Reading minibinder mutations against a mobilization protein

The target is a mobilization protein from Eubacteriales, possibly a single domain of it: MRSKTLGINVRVTPEEKEKLLKNADYCALSLSEYLRRLGLEMNVEATVREKDYRLFRQLKQLRAAIPQLEKDEIIRCIDAILKELR

The starting binder, which serves as the first reference: DRPRLTDRELTRRAERIARRYFPDLTPAQRRRFVRAYKRAYNAGHTRLSLRILVLAAELIALIGDFNFNFD

This is the structural model for those sequences.
């Protein structure tokens, strides 16, 4: 039984749809619920922890640096990031 | 708003994610990923913690290291 009765149609490219589905899965939400929370987000999450934002940026920087790093260095960096996320 | 996932629902979701996106994980690695995913879900009030874990898993899979301990 669902209390929501109205639908909204959003047209997206195939690449956008794949990314949206993946992001919803990562957050443990259905696609529709993910989109609803983002659209209504004045009060969902105003900010993330400074630490989490920093760690996410470090991972993105590590991805860009992969061609320049040895595998063991990459693994150590990822391990350190995940330990700090705890 | 729906309440947070129960422990069983969270476990099933984490296992489905591991099978769908990281099929190369060993059974031991999958269990550790699931435990880490559940810990991140339960510890943070942000979705960013889950994105960090999954991005880390993507990078580990990209470089081909299947001995990494996600927990």
């Amino acid at each position: 039984m669902r209390s929501k009765t109205l639908g909204i149609n959003v047209r997206v490219t195939p690449e956008e749809k794949e990314k949206l589905l993946k992001n919803a899965d990562y957050c443990a939400l259905s696609l529709s619920e993910y989109l609803r929370r983002l659209g209504l987000e004045m009060n969902v999450e105003a900010t993330v922890r400074e630490k989490d934002y920093r760690l996410f940026r470090q991972l993105k920087q590590l991805r860009a640096a992969i061609p320049q790093l040895e595998k063991d260095e990459i693994i150590r960096c990822i391990d350190a990031i995940l330990k700090e996320l705890r | 708003d729906r309440p947070r996932l129960t422990d069983r629902e969270l476990t099933r979701r984490a296992e489905r994610i591991a099978r769908r996106y990281f099929p190369d994980l060993t059974p031991a690695q999958r269990r550790r990923f699931v435990r880490a995913y559940k810990r991140a879900y339960n510890a943070g009030h942000t979705r960013l913690s889950l994105r960090i874990l999954v991005l880390a898993a993507e990078l580990i899979a990209l470089i081909g290291d299947f001995n990494f301990n996600f927990d």

All structures and outcomes here are computed predictions, not measurements.

1. Would R to W at position 13, R to Y at 51, V to L at 54 and F to E at 68 hurt the binder's grip? Yes, predicted binding is far weaker, and the reference stays. Binder R13, R51 and V54 originally touch target A28, F56 and Y26 respectively, while F68, in the binder's tail, lies against target I75, I78, D79 and L82. The variant cannot be placed reliably, but glutamate plausibly suits that greasy, partly acidic patch poorly.

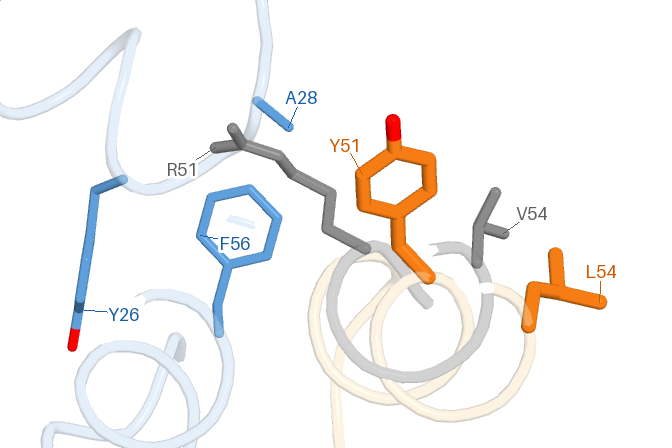
R to Y at position 51 and V to L at 54 near target Y26, A28 and F56, with old side chains gray, new ones orange and target residues blue. Dashes in these pictures mark polar contacts in a single prediction; only those that persist from model to model count as bonds in the text.

2. Can a variant with L to I at position 48 and F to D at 68 out-bind the reference? No, it is predicted to fall far short. L48, on the binder's third helix, nestles among target V48, D52, Y53 and F56. The new contacts are uncertain: isoleucine's earlier branching may fit badly, and aspartate would bring a negative charge near target D79.

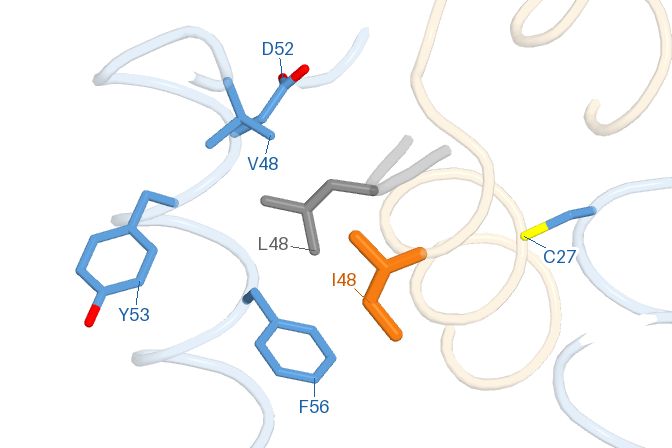
L to I at position 48, overlaid on the reference pose, with target V48, D52, Y53 and F56.

3. What would you expect from Y to L at position 37 and L to V at 53? Expect much weaker binding. Y37, on the binder's second helix, only grazes target D25 and A28, while binder L53 rests on target L82. No dependable pose emerges, and these modest contacts do not explain so large a loss.

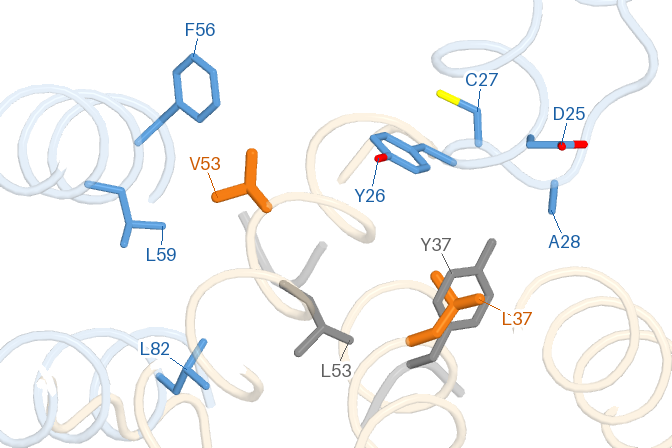
L to V at position 53 and Y to L at 37, overlaid on the reference pose, with target D25, A28 and L82.

4. Is complex formation favoured or disfavoured by L to Y at position 59 and D to E at 71? Favoured, in the prediction, so this variant becomes the reference. On the third helix, leucine touches target R63 and I78; tyrosine instead meets target L59, R63 and I66 and hydrogen-bonds to the backbone of that L59. Binder residue 71 keeps its backbone bond to target R86. As the pose shifts, binder L62 reaches target R63, while binder R13 and R16 release target A28 and D25. Tyrosine's reach and hydroxyl may help, though neither mutation is tested alone.

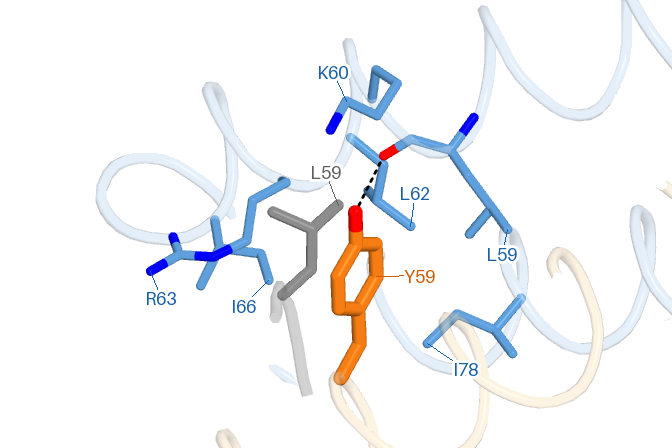
L to Y at position 59, with target L59, R63, I66 and I78.

5. What verdict would you give S to Y at position 49, R to S at 51, D to G at 65 and N to Y at 69? Unfavourable; predicted binding drops sharply. In the reference, binder S49 hydrogen-bonds to target D52, binder R51 pairs with target D25, and binder D65 leans on target K71 and I75. Binder N69 has no steady partner. The variant's placement is unresolved, but losing the polar pairings could contribute.

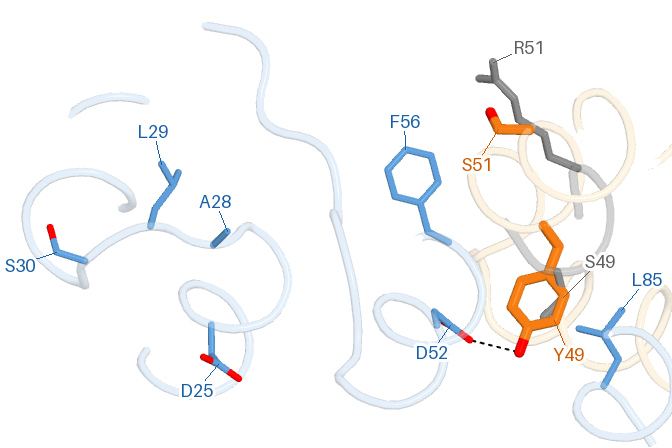
S to Y at position 49 and R to S at 51, with target D25, D52, F56 and L85.

6. Would R to H at position 51 and Y to M at 59 hurt the binder's grip? Yes, modelled binding weakens greatly. Histidine rests on target F56 without arginine's salt bridge to target D25. Methionine spreads over target L59, L62, R63, I66 and I78 but lacks tyrosine's hydrogen bond, and binder L62 leaves target R63. The broader packing apparently cannot offset these losses.

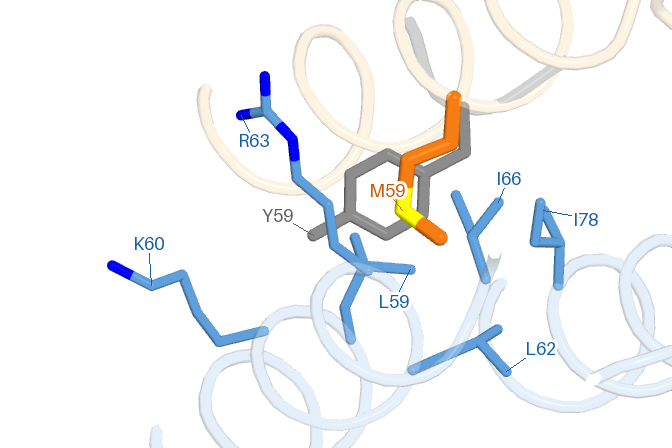
Y to M at position 59, with target L59, L62, R63, I66 and I78.

7. Can a variant with L to Q at position 53 and F to M at 70 out-bind the reference? No, its predicted binding is far weaker, with no trustworthy pose. Glutamine puts a polar amide where binder L53 meets the hydrophobic target L82, a possible mismatch. Binder F70 bonds to target R86 through the backbone, which says little about methionine's effect.

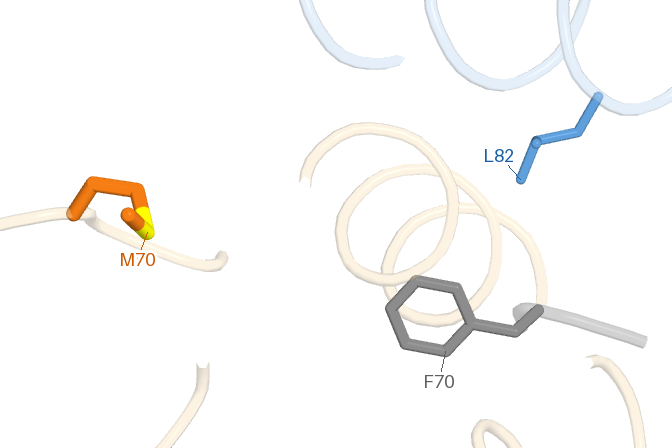
F to M at position 70, overlaid on the reference pose, with target L82.

8. What would you expect from T to Q at position 46, L to N at 48, L to F at 55 and F to M at 68? Expect a large loss of binding. Binder T46 hydrogen-bonds to target D52, both leucines touch target F56, and binder F68 covers the patch around target I78. Asparagine may be too polar and phenylalanine too bulky beside target F56, but the new arrangement is too uncertain to tell.

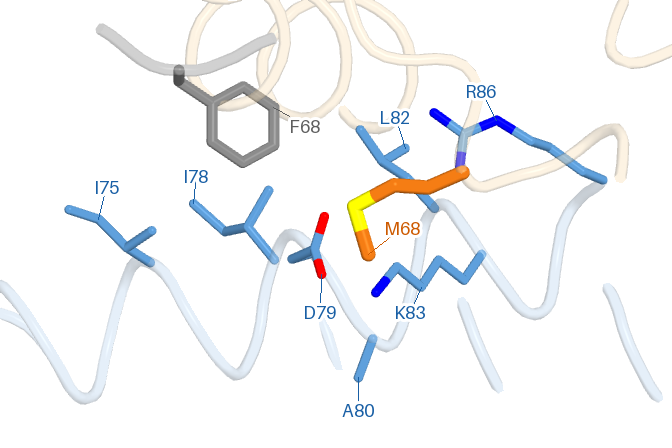
F to M at position 68, overlaid on the reference pose, with target I75, I78, D79 and L82.

9. Is complex formation favoured or disfavoured by S to T at position 49 and Y to L at 59? Disfavoured, as computed. Threonine keeps serine's contact with target L85 but not its hydrogen bond to target D52, which binder T46 also releases. Leucine still touches target L59 and R63 but gives up target I66 and the backbone bond, and binder L62 loses target R63. Weaker polar anchoring at both ends of the helix may be responsible.

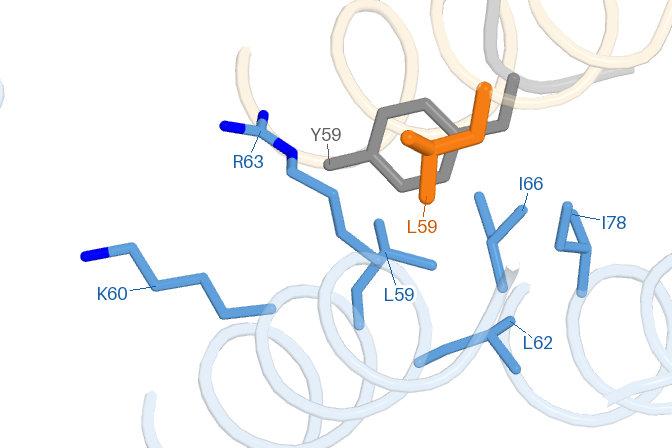
Y to L at position 59, with target L59, R63 and I66.

10. What verdict would you give D to A at position 65 and F to L at 68? Unfavourable; computed binding falls steeply, and no reliable complex emerges. Alanine trims a side chain lying against target K71 and I75. Leucine keeps binder position 68 hydrophobic, yet may cover less of the surface from target I75 to L82 than a ring does.

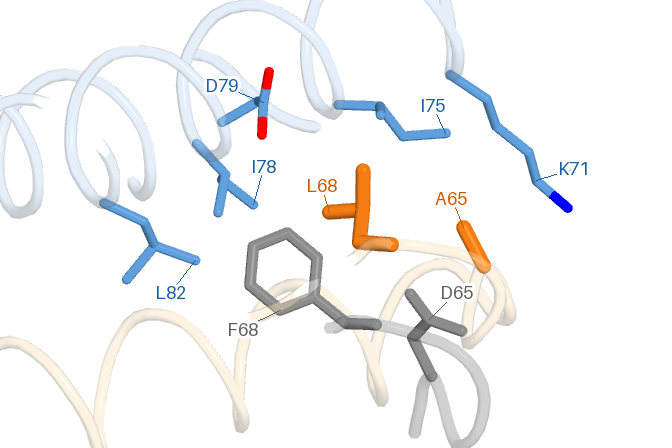
F to L at position 68 and D to A at 65, with target K71, I75, I78 and L82.

11. Would R to M at position 51 and F to L at 70 hurt the binder's grip? Yes, it is predicted to loosen badly. The new contacts are unknown, but uncharged methionine cannot reproduce arginine's salt bridge to target D25. Leucine could in principle keep binder F70's backbone bond to target R86, although losing the ring may carry its own cost.

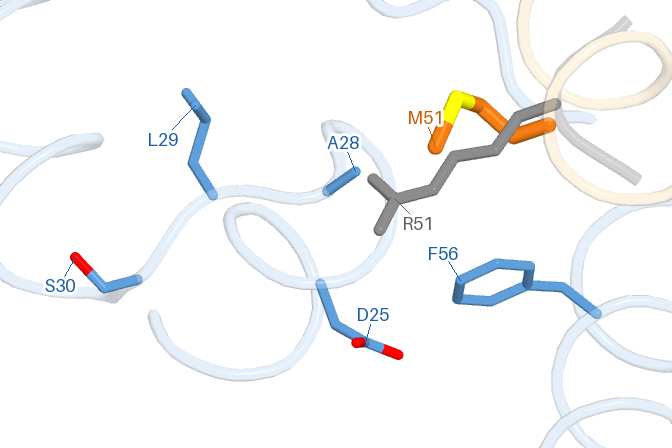
R to M at position 51, with target D25 and F56.

12. Can a variant with R to L at position 47, R to A at 51, A to I at 56 and I to N at 63 out-bind the reference? No, it falls far short in the prediction. Replacing binder R47 removes a like charge near target R37. However, the other mutations remove the partner of target D25, add bulk beside target L82 and offer an amide to the hydrophobic target I74 and I75. With the pose unsettled, any of these could be responsible.

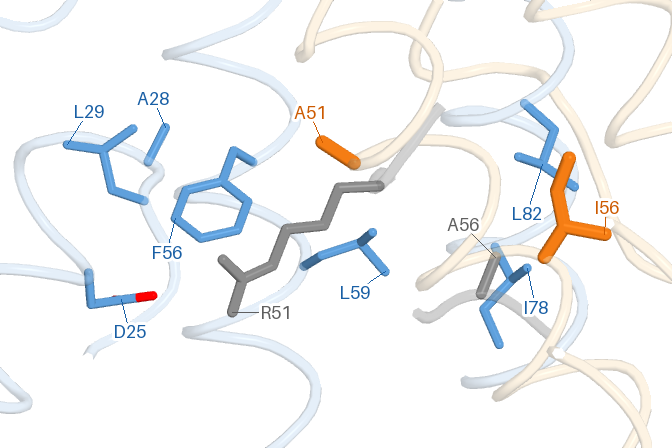
A to I at position 56 and R to A at 51, overlaid on the reference pose, with target D25, F56, L59 and L82.

13. What would you expect from I to L at position 60 and E to D at 71? Expect stronger binding; this variant becomes the reference. Leucine, on the third helix, keeps isoleucine's contact with target I78 and adds target I75, while the restored aspartate retains the backbone bond to target R86. The pose shifts, bringing binder N67 onto target I75 and binder F70 onto target L82 and L85. This closer-lying tail may outweigh the contacts that binder S49 and L53 lose.

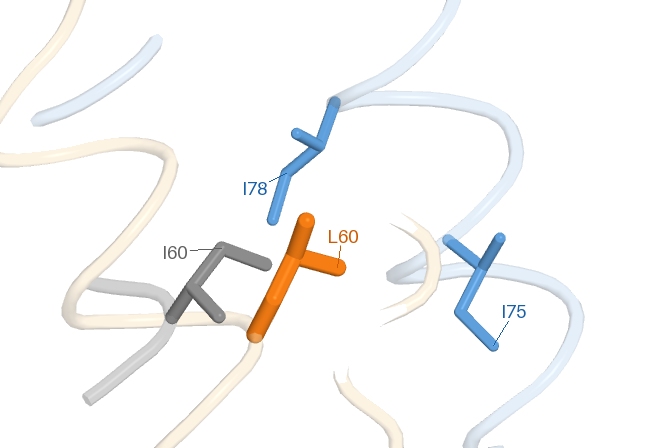
I to L at position 60, with target I75 and I78.

14. Is complex formation favoured or disfavoured by D to S at position 1, H to F at 45, S to Q at 49 and Y to I at 59? Favoured, as modelled, and all four mutations enter the reference. Serine removes a negative charge near target E33, and phenylalanine takes over histidine's contact with target L85. Glutamine hydrogen-bonds to target D52 and rests on target L85, both of which the shorter serine only brushes. Isoleucine keeps target L59 and R63 and trades target I66 for I78. In the shifted pose, binder E58 forms a salt bridge with target R63. Better charge matching and packing probably share the credit.

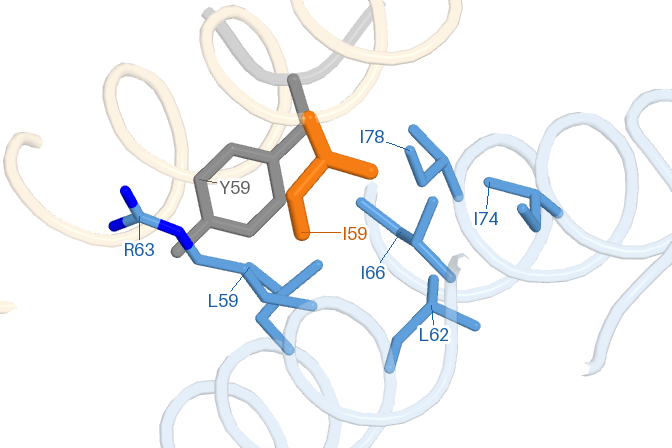
Y to I at position 59, with target L59, R63, I66 and I78.

15. What verdict would you give L to W at position 55 and F to A at 70? Unfavourable; predicted binding goes far down. Tryptophan keeps leucine's contacts with target F56, L59 and K60 but misses target R63, and binder R51, A56 and L62 each lose packing, though A56 gains target I78. Alanine scarcely reaches the surface around target L82 and R86 that phenylalanine covers. Crowding on the helix and a looser tail are both plausible causes.

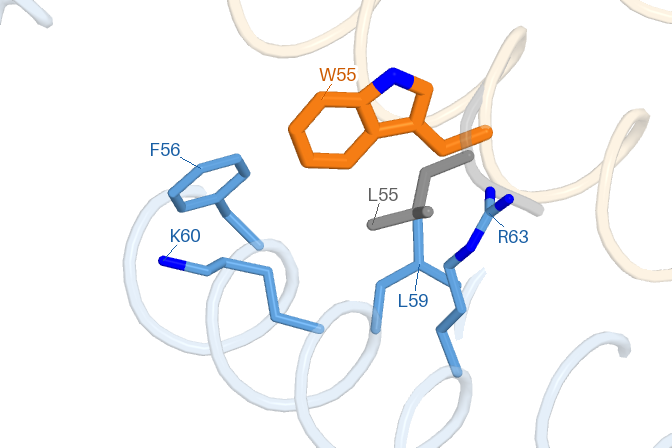
L to W at position 55, with target F56, L59, K60 and R63.

16. Would I to M at position 52 and L to W at 53 hurt the binder's grip? Yes, computed binding is much weaker. Methionine retains isoleucine's contacts with target D52, F56, L59 and L85 and adds target L55, while tryptophan, like leucine, only skims target L82. Elsewhere, binder Q49, A56 and F68 lose packing, and binder R2 approaches the like-charged target R37. The larger side chains may disturb the surrounding fit.

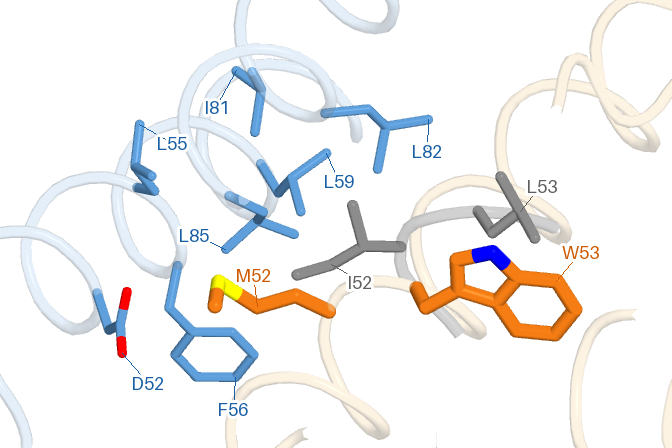
I to M at position 52 and L to W at 53, with target L55, F56, L82 and L85.

17. Can a variant with R to E at position 47, Q to Y at 49, L to I at 53 and A to L at 56 out-bind the reference? No, it is predicted to fall far behind. Binder residues 47 and 53 lose their faint contacts, and tyrosine forfeits glutamine's hydrogen bond to target D52. Leucine adds target I78, but binder I63 leaves target I66 and K71, and binder F45 moves from target L85 to Y26. Extra bulk may be changing how the helix sits.

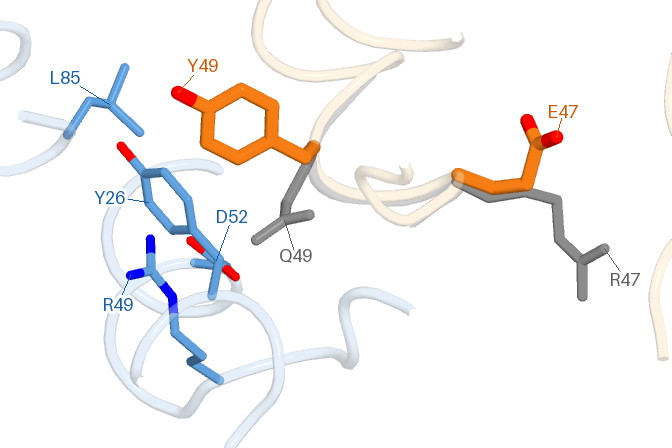
Q to Y at position 49 and R to E at 47, with the reference overlaid on the variant's pose, near target Y26, R49, D52 and L85.

18. What would you expect from R to T at position 2 and N to I at 69? Expect weaker binding, so the reference stays. Neither residue at binder position 2 holds the target steadily. Isoleucine settles on target L82, which asparagine only grazes, but binder F68 loses that same partner, binder F70 leaves target L85, and binder D71 loses its salt bridge to target R86. The new contact seems to come at its neighbours' expense.

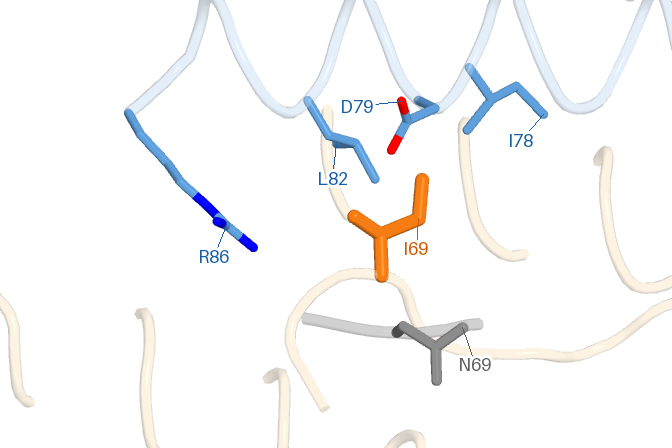
N to I at position 69, with the reference overlaid on the variant's pose, near target I78, D79, L82 and R86.

The best design is variant 14, predicted to bind far better than the start, with a confidently modelled interface. It carries D to S at position 1, H to F at 45, S to Q at 49, L to I at 59 and I to L at 60.

Its sequence: SRPRLTDRELTRRAERIARRYFPDLTPAQRRRFVRAYKRAYNAGFTRLQLRILVLAAEILALIGDFNFNFD

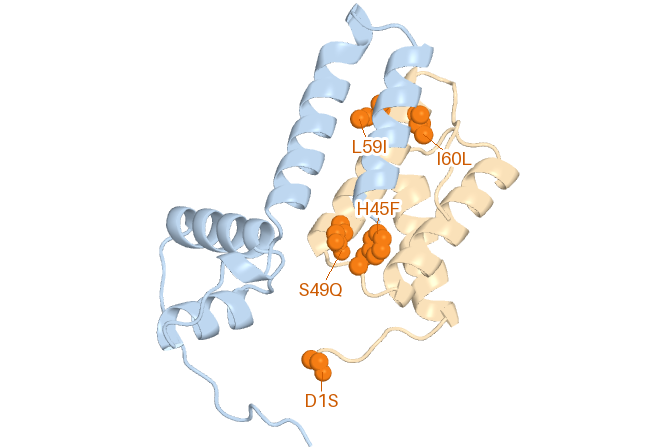
The whole final complex, with the target pale blue, the binder pale orange and side chains that differ from the start as orange spheres.

Because every variant combines mutations, preferences at single positions are inferences. The predictions favour an aliphatic face on the binder's third helix: L48, I52 and L55 around target F56, a small A56 against target L59 and L82, and I59, L60 and I63 toward target I74, I75 and I78. Beside it they favour matched polar partners, with binder Q49, R51, E58 and D71 meeting target D52, D25, R63 and R86 respectively. In the binder's loops, they favour aromatic rings at 45, 68 and 70 over target L82 and L85.

The predictions disfavour variants that remove binder R51, replace the tail's phenylalanines, put polar residues on the hydrophobic face, or add bulk such as tyrosine at 49, tryptophan at 53 or 55, or a branched side chain at 56. An added contact appears to be worth little when it unseats the surrounding ones.